Biochemist: The target is Abnormal cell migration protein 18-like fibronectin type I domain-containing protein, from Ancylostomatidae.

Target sequence: MLFHYLTLVLLLLPYLSAQRDYTSKARCWSSGNGAPARWWNDGETIVRGKYWYECKGSRLEPRGCVTETNRKLNVGATIEAGGYVAKCEIGPDGYLQFRFIACIGEGNRHHRVGETWADAENTYYYKCEQDGPFLKSKPKGCVTHDKRRKIAIGERDDYGDYT

Starting minibinder: GPLTEAQKKRIFNKRVARLAKEEDPDDQLAYRLIKELQAKGLSWKAISHIIYRKAEAGDPDYKRALRALQDEAVMLALAL

Here is the predicted structure of the unmutated complex.
């Protein structure tokens, strides 16, 4: 009995050691949380600038964005900022980004870039437009009295009309 | 309410000042691109639109610069 138990344990030791070595190699080398680069354990979270990551499989997996008040937002989260909607997302390149995605119109309704909407009085229509790193929602024309047609305001106002 | 043009200008200028102090290579690239355009006499608004349009056209340096501008624009707008 004792001999068979020792034999079984000796056969398992190389396997357990190999599993531990594989797991220890899953650590991440990164700066973060306001400190110089160090090793991070698997599962630890790291904040780098405006973004936060999880160490997973020796790689920093992007998890989301961080506000100036250190509030963590997950990928896909939206928040209202400066009268617009911003989104924490992974861009087409695989990089985290925190950008304005929608204008806020009447009744706190969200309108994506390129959308138009009428004001509450149906006097003017507005268009949500990109404005460099910002958005703008400026009146672009009149809504007709029957609320079915839009008439452009003179097309020489700001550069939003020509982009 | 929505950001005014004056607020956008202040956010842009504050971001440029922060970029000058960063050691991250992407931030230094963004700073260099902005300073080159400023040296041509372009306004903050013209510069921000050029960066957007070149990033949209696929220029990788301008994509990095746009990310550096727009995420800080959100962050600073949240602080208002």
């Amino acid at each position: 009995m004792l001999f068979h138990y020792l034999t079984l344990v000796l056969l398992l030791l190389p396997y357990l050691s190999a599993q531990r070595d594989y797991t220890s190699k899953a650590r991440c080398w990164s700066s973060g949380n306001g400190a110089p680069a160090r090793w991070w354990n698997d599962g630890e979270t790291i904040v780098r600038g405006k973004y936060w990551y999880e160490c997973k499989g020796s790689r920093l997996e992007p998890r989301g964005c961080v506000t100036e008040t250190n509030r963590k937002l997950n990928v896909g989260a939206t928040i209202e900022a400066g009268g617009y909607v911003a989104k924490c997302e992974i861009g087409p390149d695989g990089y985290l980004q925190f950008r304005f995605i929608a204008c806020i119109g009447e009744g706190n309704r969200h309108h994506r870039v390129g959308e138009t909407w009428a004001d509450a009085e149906n006097t003017y229509y507005y268009k949500c437009e990109q404005d460099g790193p910002f958005l703008k929602s400026k009146p672009k024309g009149c809504v007709t009295h029957d609320k079915r047609r839009k008439i452009a305001i003179g097309e020489r106002d700001d550069y939003g009309d020509y982009t | 309410g929505p950001l005014t043009e004056a607020q956008k200008k202040r956010i842009f200028n504050k971001r440029v000042a922060r970029l000058a102090k960063e050691e991250d290579p992407d931030d230094q690239l963004a700073y260099r691109l902005i300073k080159e355009l400023q040296a041509k006499g372009l306004s903050w608004k013209a510069i921000s639109h050029i960066i957007y349009r070149k990033a949209e056209a696929g220029d990788p340096d301008y994509k990095r610069a746009l990310r550096a501008l727009q995420d800080e624009a959100v962050m600073l707008a949240l602080a208002l």

Structural biologist: All structures and mutation effects here come from prediction, not measurement.

Biochemist: What does the first trial, Y52I in the binder, do?

Structural biologist: It is expected to reduce affinity sharply. The tyrosine lies against target Q130 and G132, whereas isoleucine reaches only G132, and binder H49 loses its hydrogen bond to target D131. A short, branched side chain probably cannot replace the ring's reach.

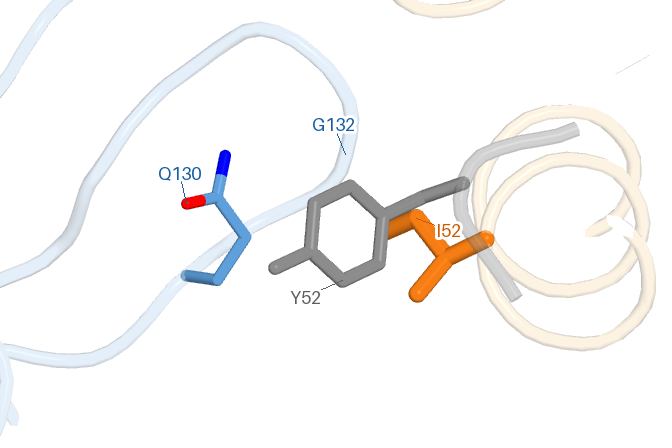
Y52I near target Q130 and G132, with the old side chain gray, the new one orange and target residues blue. The close-ups each come from a single predicted structure, whose polar contacts are dashed; the text goes by what most predictions agree on, which may be fewer bonds.

Biochemist: And V74Y, in the fourth helix?

Structural biologist: That is computed to be highly unfavorable. Valine nestles among target A86, F98, R99 and F100. With tyrosine, the binder cannot be placed reliably, which suggests that this largely hydrophobic site lacks room for a ring.

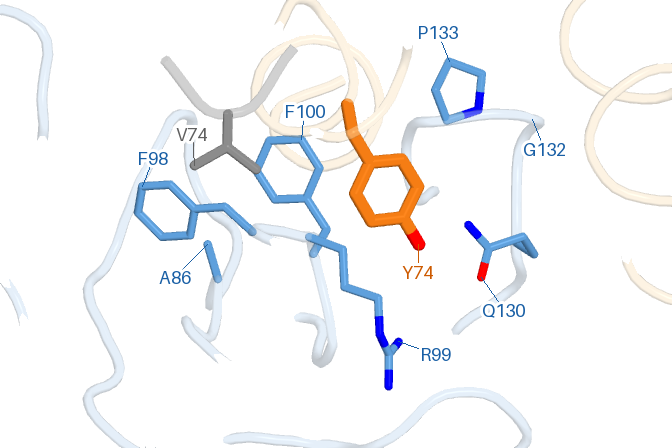
V74Y laid onto the earlier pose, with target A86, F98, R99 and F100.

Biochemist: What about Q70W?

Structural biologist: Predicted affinity is essentially unchanged. Tryptophan keeps the glutamine's contacts with target R99 and P133 and adds a hydrogen bond to the P133 backbone. The bulk seems tolerated but brings no gain, so Q70 stays.

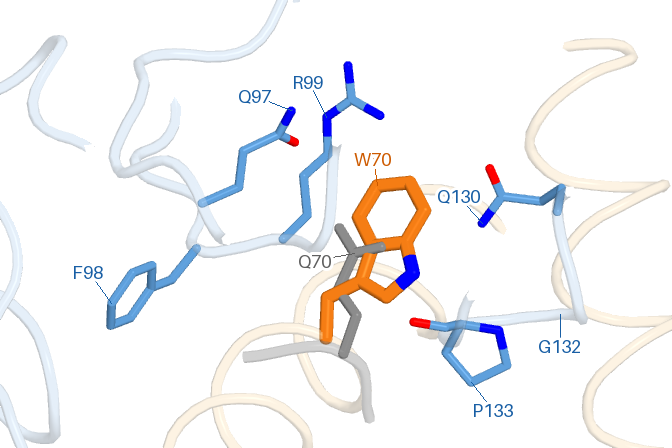
Q70W beside target R99 and P133.

Biochemist: The next trial combines I11L, L76I and L78M.

Structural biologist: Together they are expected to reduce affinity greatly. Position 11 loses target F134, and position 76 loses its faint contact with target E68. Leucine 78 covers target T67, I79, A81 and F98, while methionine only grazes A81. Lost hydrophobic packing is a plausible cause, though no single mutation can be blamed.

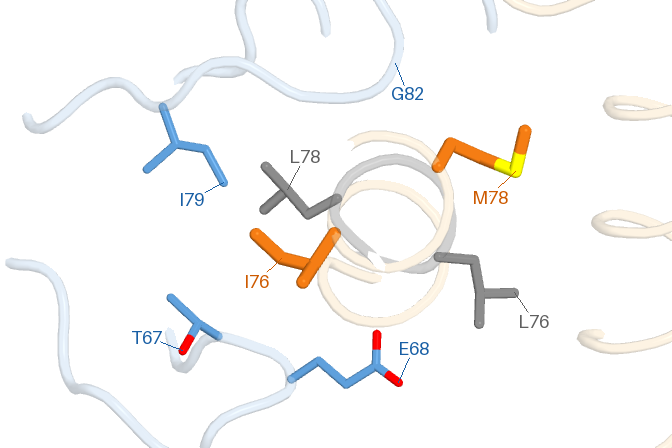
L78M and L76I near target T67, E68 and I79, with the old binder laid onto the new pose.

Biochemist: How does L78W fare alone?

Structural biologist: It is computed to be unfavorable. The binder adopts a different pose, with tryptophan against target F100, P133 and F134 and a backbone hydrogen bond to target L135. The leucine's original site may be too small for an indole.

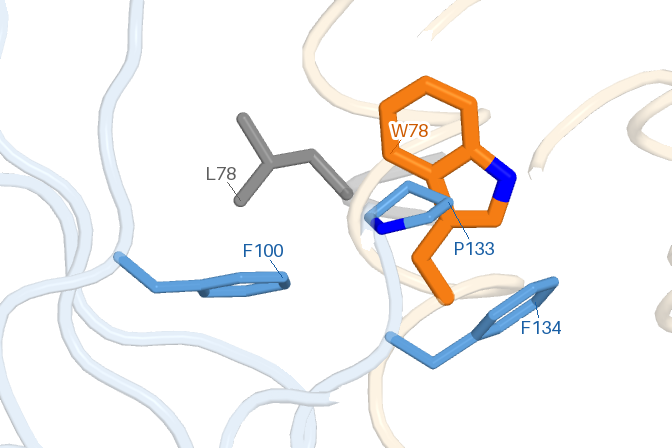
L78W with target F100, P133 and F134, the old binder laid onto the new pose.

Biochemist: What happens with R67K?

Structural biologist: The mutation is expected to enhance affinity, and it enters the working design. Arginine rests against target Y95 and Q97; lysine instead hydrogen bonds to target Y51 and the L96 backbone. Both are positive, so the gain may come from where the charged tip sits.

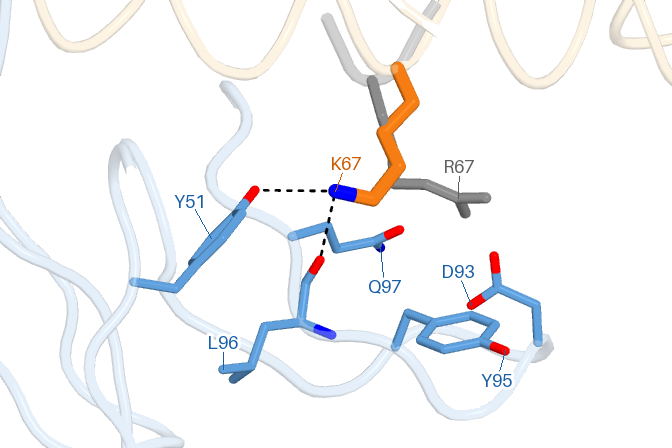
R67K among target Y51, Y95, L96 and Q97.

Biochemist: And L69F on that background?

Structural biologist: A large reduction in affinity is expected. Leucine and phenylalanine both touch target P133, so the contacts don't explain the drop.

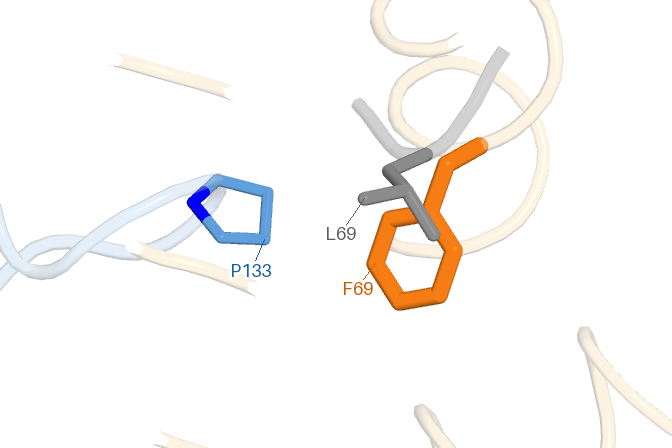
L69F next to target P133.

Biochemist: What about the same substitution nearby, L66F?

Structural biologist: This one is computed to be favorable and joins K67 in the working design. Leucine only brushes target G132 and P133, while phenylalanine settles against both, although binder Y52 and Q70 each give up a contact there. Glycine and proline offer a surface that probably suits a flat ring.

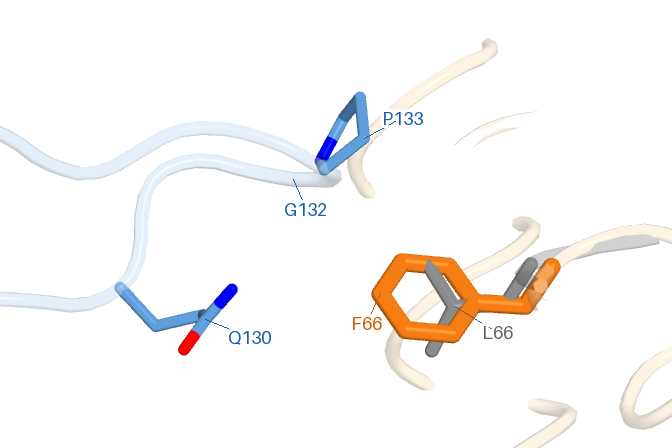
L66F by target G132 and P133.

Biochemist: Next come I11M, L69F and A73M together.

Structural biologist: The combination is computed to be strongly unfavorable. Positions 11 and 73 still touch target F134, position 69 keeps target P133, and methionine 73 reaches P133 too. Crowding is possible, but L69F already fares badly alone, so the methionines cannot be judged.

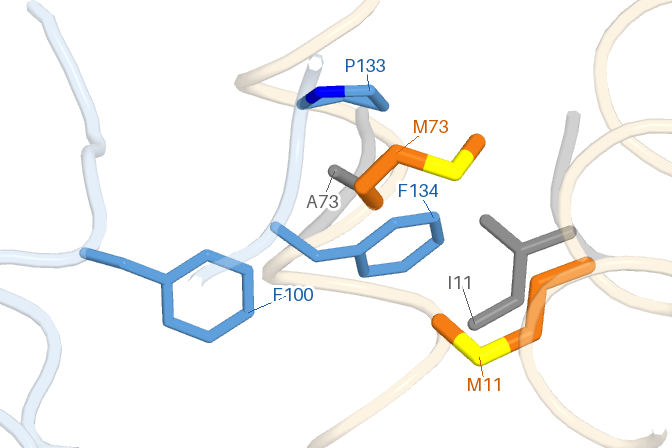
A73M and I11M near target P133 and F134.

Biochemist: And K67R with L69F and A73M?

Structural biologist: Affinity is expected to fall steeply. Arginine keeps the hydrogen bond to the target L96 backbone and regains target Y95 and Q97, while positions 69 and 73 keep their partners. Salt bridges form from binder R15 to target E68 and binder D27 to target K50, but binder K8 loses its hydrogen bond to target L135. L69F is again a suspect.

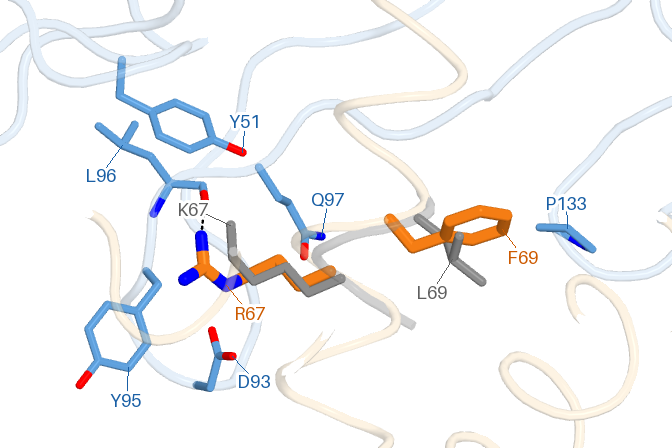
K67R and L69F with target Y95, L96, Q97 and P133.

Biochemist: What does A30L do in the second helix?

Structural biologist: It is computed to be unfavorable. Neither residue makes lasting contact with the target, so any effect is presumably indirect. Elsewhere, a few contacts form, while binder E72 and L78 lose their packing against target K50 and E68, respectively.

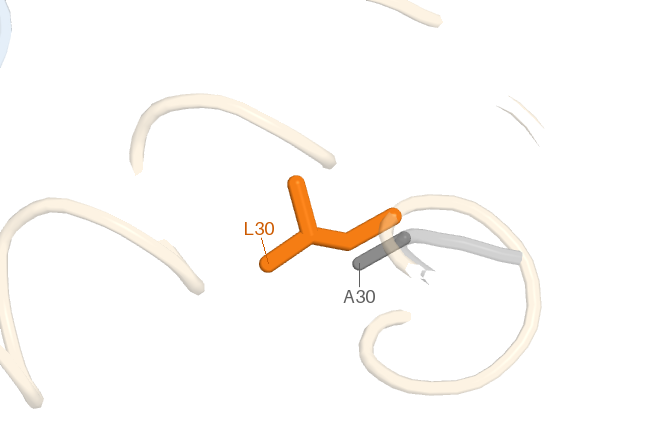
A30L, with no target residue close enough to draw.

Biochemist: How about M75H?

Structural biologist: The mutation is computed to be neutral, so methionine stays. Both side chains lie against target K50, T67 and E68, a polar patch that can apparently accommodate either.

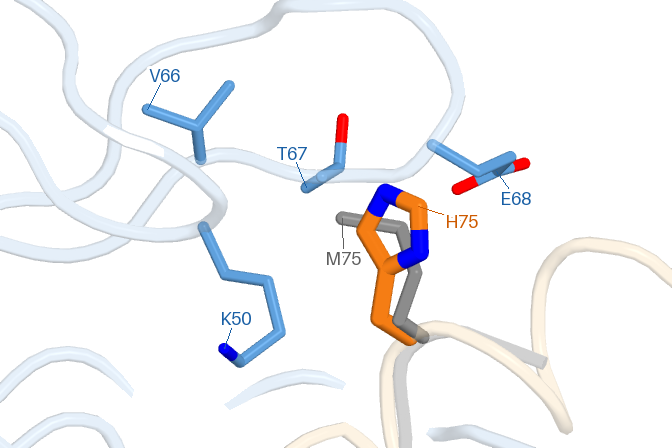
M75H beside target K50, T67 and E68.

Biochemist: And D71S?

Structural biologist: That is expected to reduce affinity severely. Aspartate sits against target K50 and Y51 and hydrogen bonds to Y51; with serine, the predicted placement of the binder becomes uncertain. Serine is shorter and uncharged, so it probably cannot serve both the tyrosine and the positive lysine.

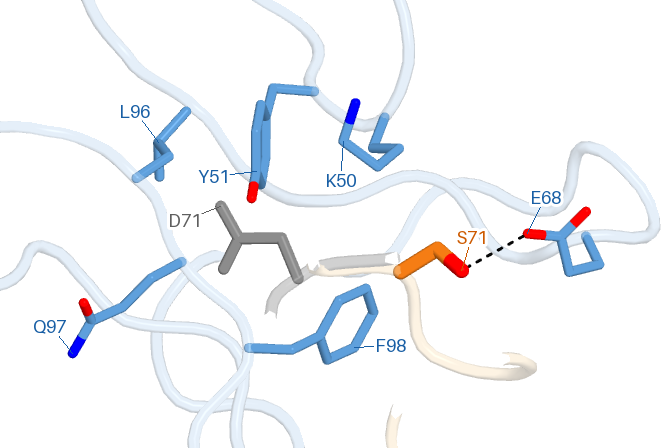
D71S near target K50 and Y51.

Biochemist: What comes of combining R15A, A30L and K67R?

Structural biologist: The set is expected to enhance affinity, and all three carry into the working design. Alanine 15 removes a positive charge near target K50, and leucine 30 stays clear of the target. Arginine 67 keeps the bond to the target L96 backbone and lies against target Y51 and Y95. Salt bridges link binder R18 to target E68 and binder D27 to target K50. Relieved repulsion is an attractive explanation, since the other two mutations appear in unfavorable trials, but R15A is never tested alone.

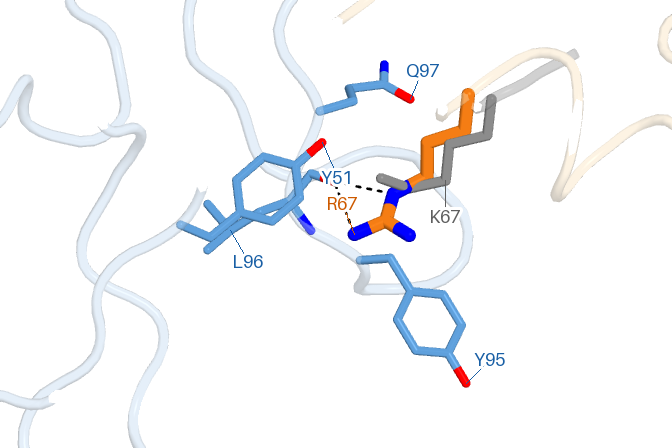
K67R with target Y51, Y95, L96 and Q97.

Biochemist: What about P2N, near the amino terminus?

Structural biologist: Expected affinity stays about level, and the mutation is not kept. Asparagine touches target Y84 just as proline does, suggesting that this loop contact doesn't require proline's ring.

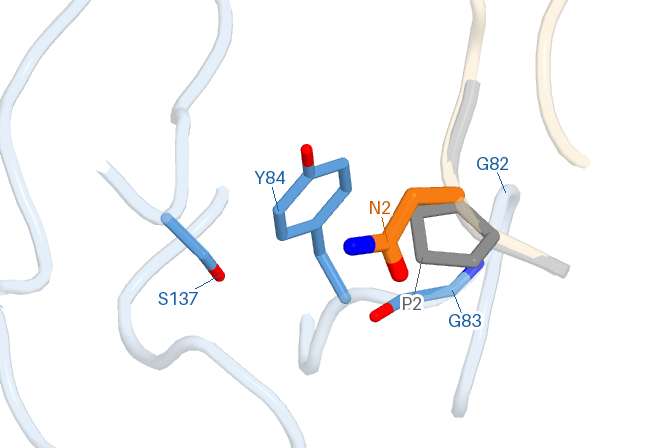
P2N next to target Y84.

Biochemist: And K45R, in the third helix?

Structural biologist: It is computed to make little difference, so lysine remains. Either residue forms a salt bridge with target D131, which suggests that the charge matters more than the shape.

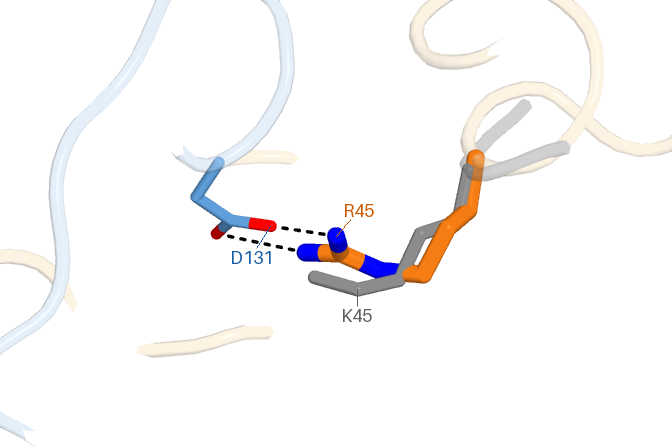
K45R beside target D131.

Biochemist: Which design comes out best overall?

Structural biologist: The one carrying R15A, A30L and L66F, with position 67 back to arginine. Its interface is predicted with confidence, and it is computed to be far more favorable than the start.

Final sequence: GPLTEAQKKRIFNKAVARLAKEEDPDDQLLYRLIKELQAKGLSWKAISHIIYRKAEAGDPDYKRAFRALQDEAVMLALAL

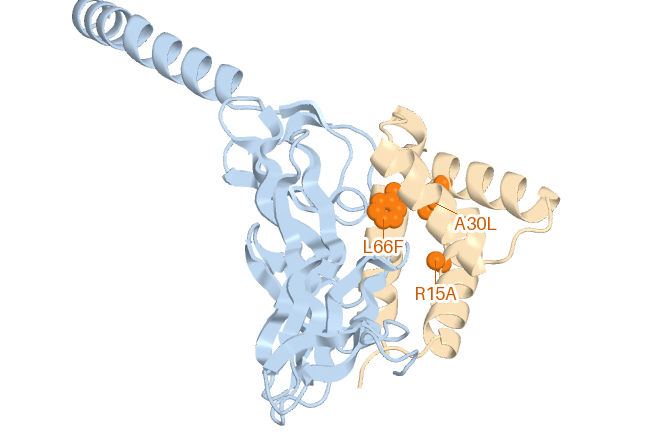
The final complex, with the target pale blue, the binder pale orange and side chains that differ from the start as orange spheres.

Biochemist: So what does this target want from a binder?

Structural biologist: The predictions favor an interface carried mainly by the binder's fourth helix. They prefer compact V74 against target A86, F98 and F100, and L78 against target I79 and A81. Along the target's Q130 to F134 stretch, they favor aromatic rings at binder positions 52 and 66, but leucine at 69.

Among polar contacts, the models favor binder D71 at target K50 and Y51, and accept lysine or arginine both at position 67, by the target L96 backbone, and at 45, opposite target D131. Binder positions 2, 70 and 75 tolerate the substitutions tried. The predictions argue against large rings at 69, 74 and 78, shortening 52 or 71 and, more tentatively, placing positive charge near target K50.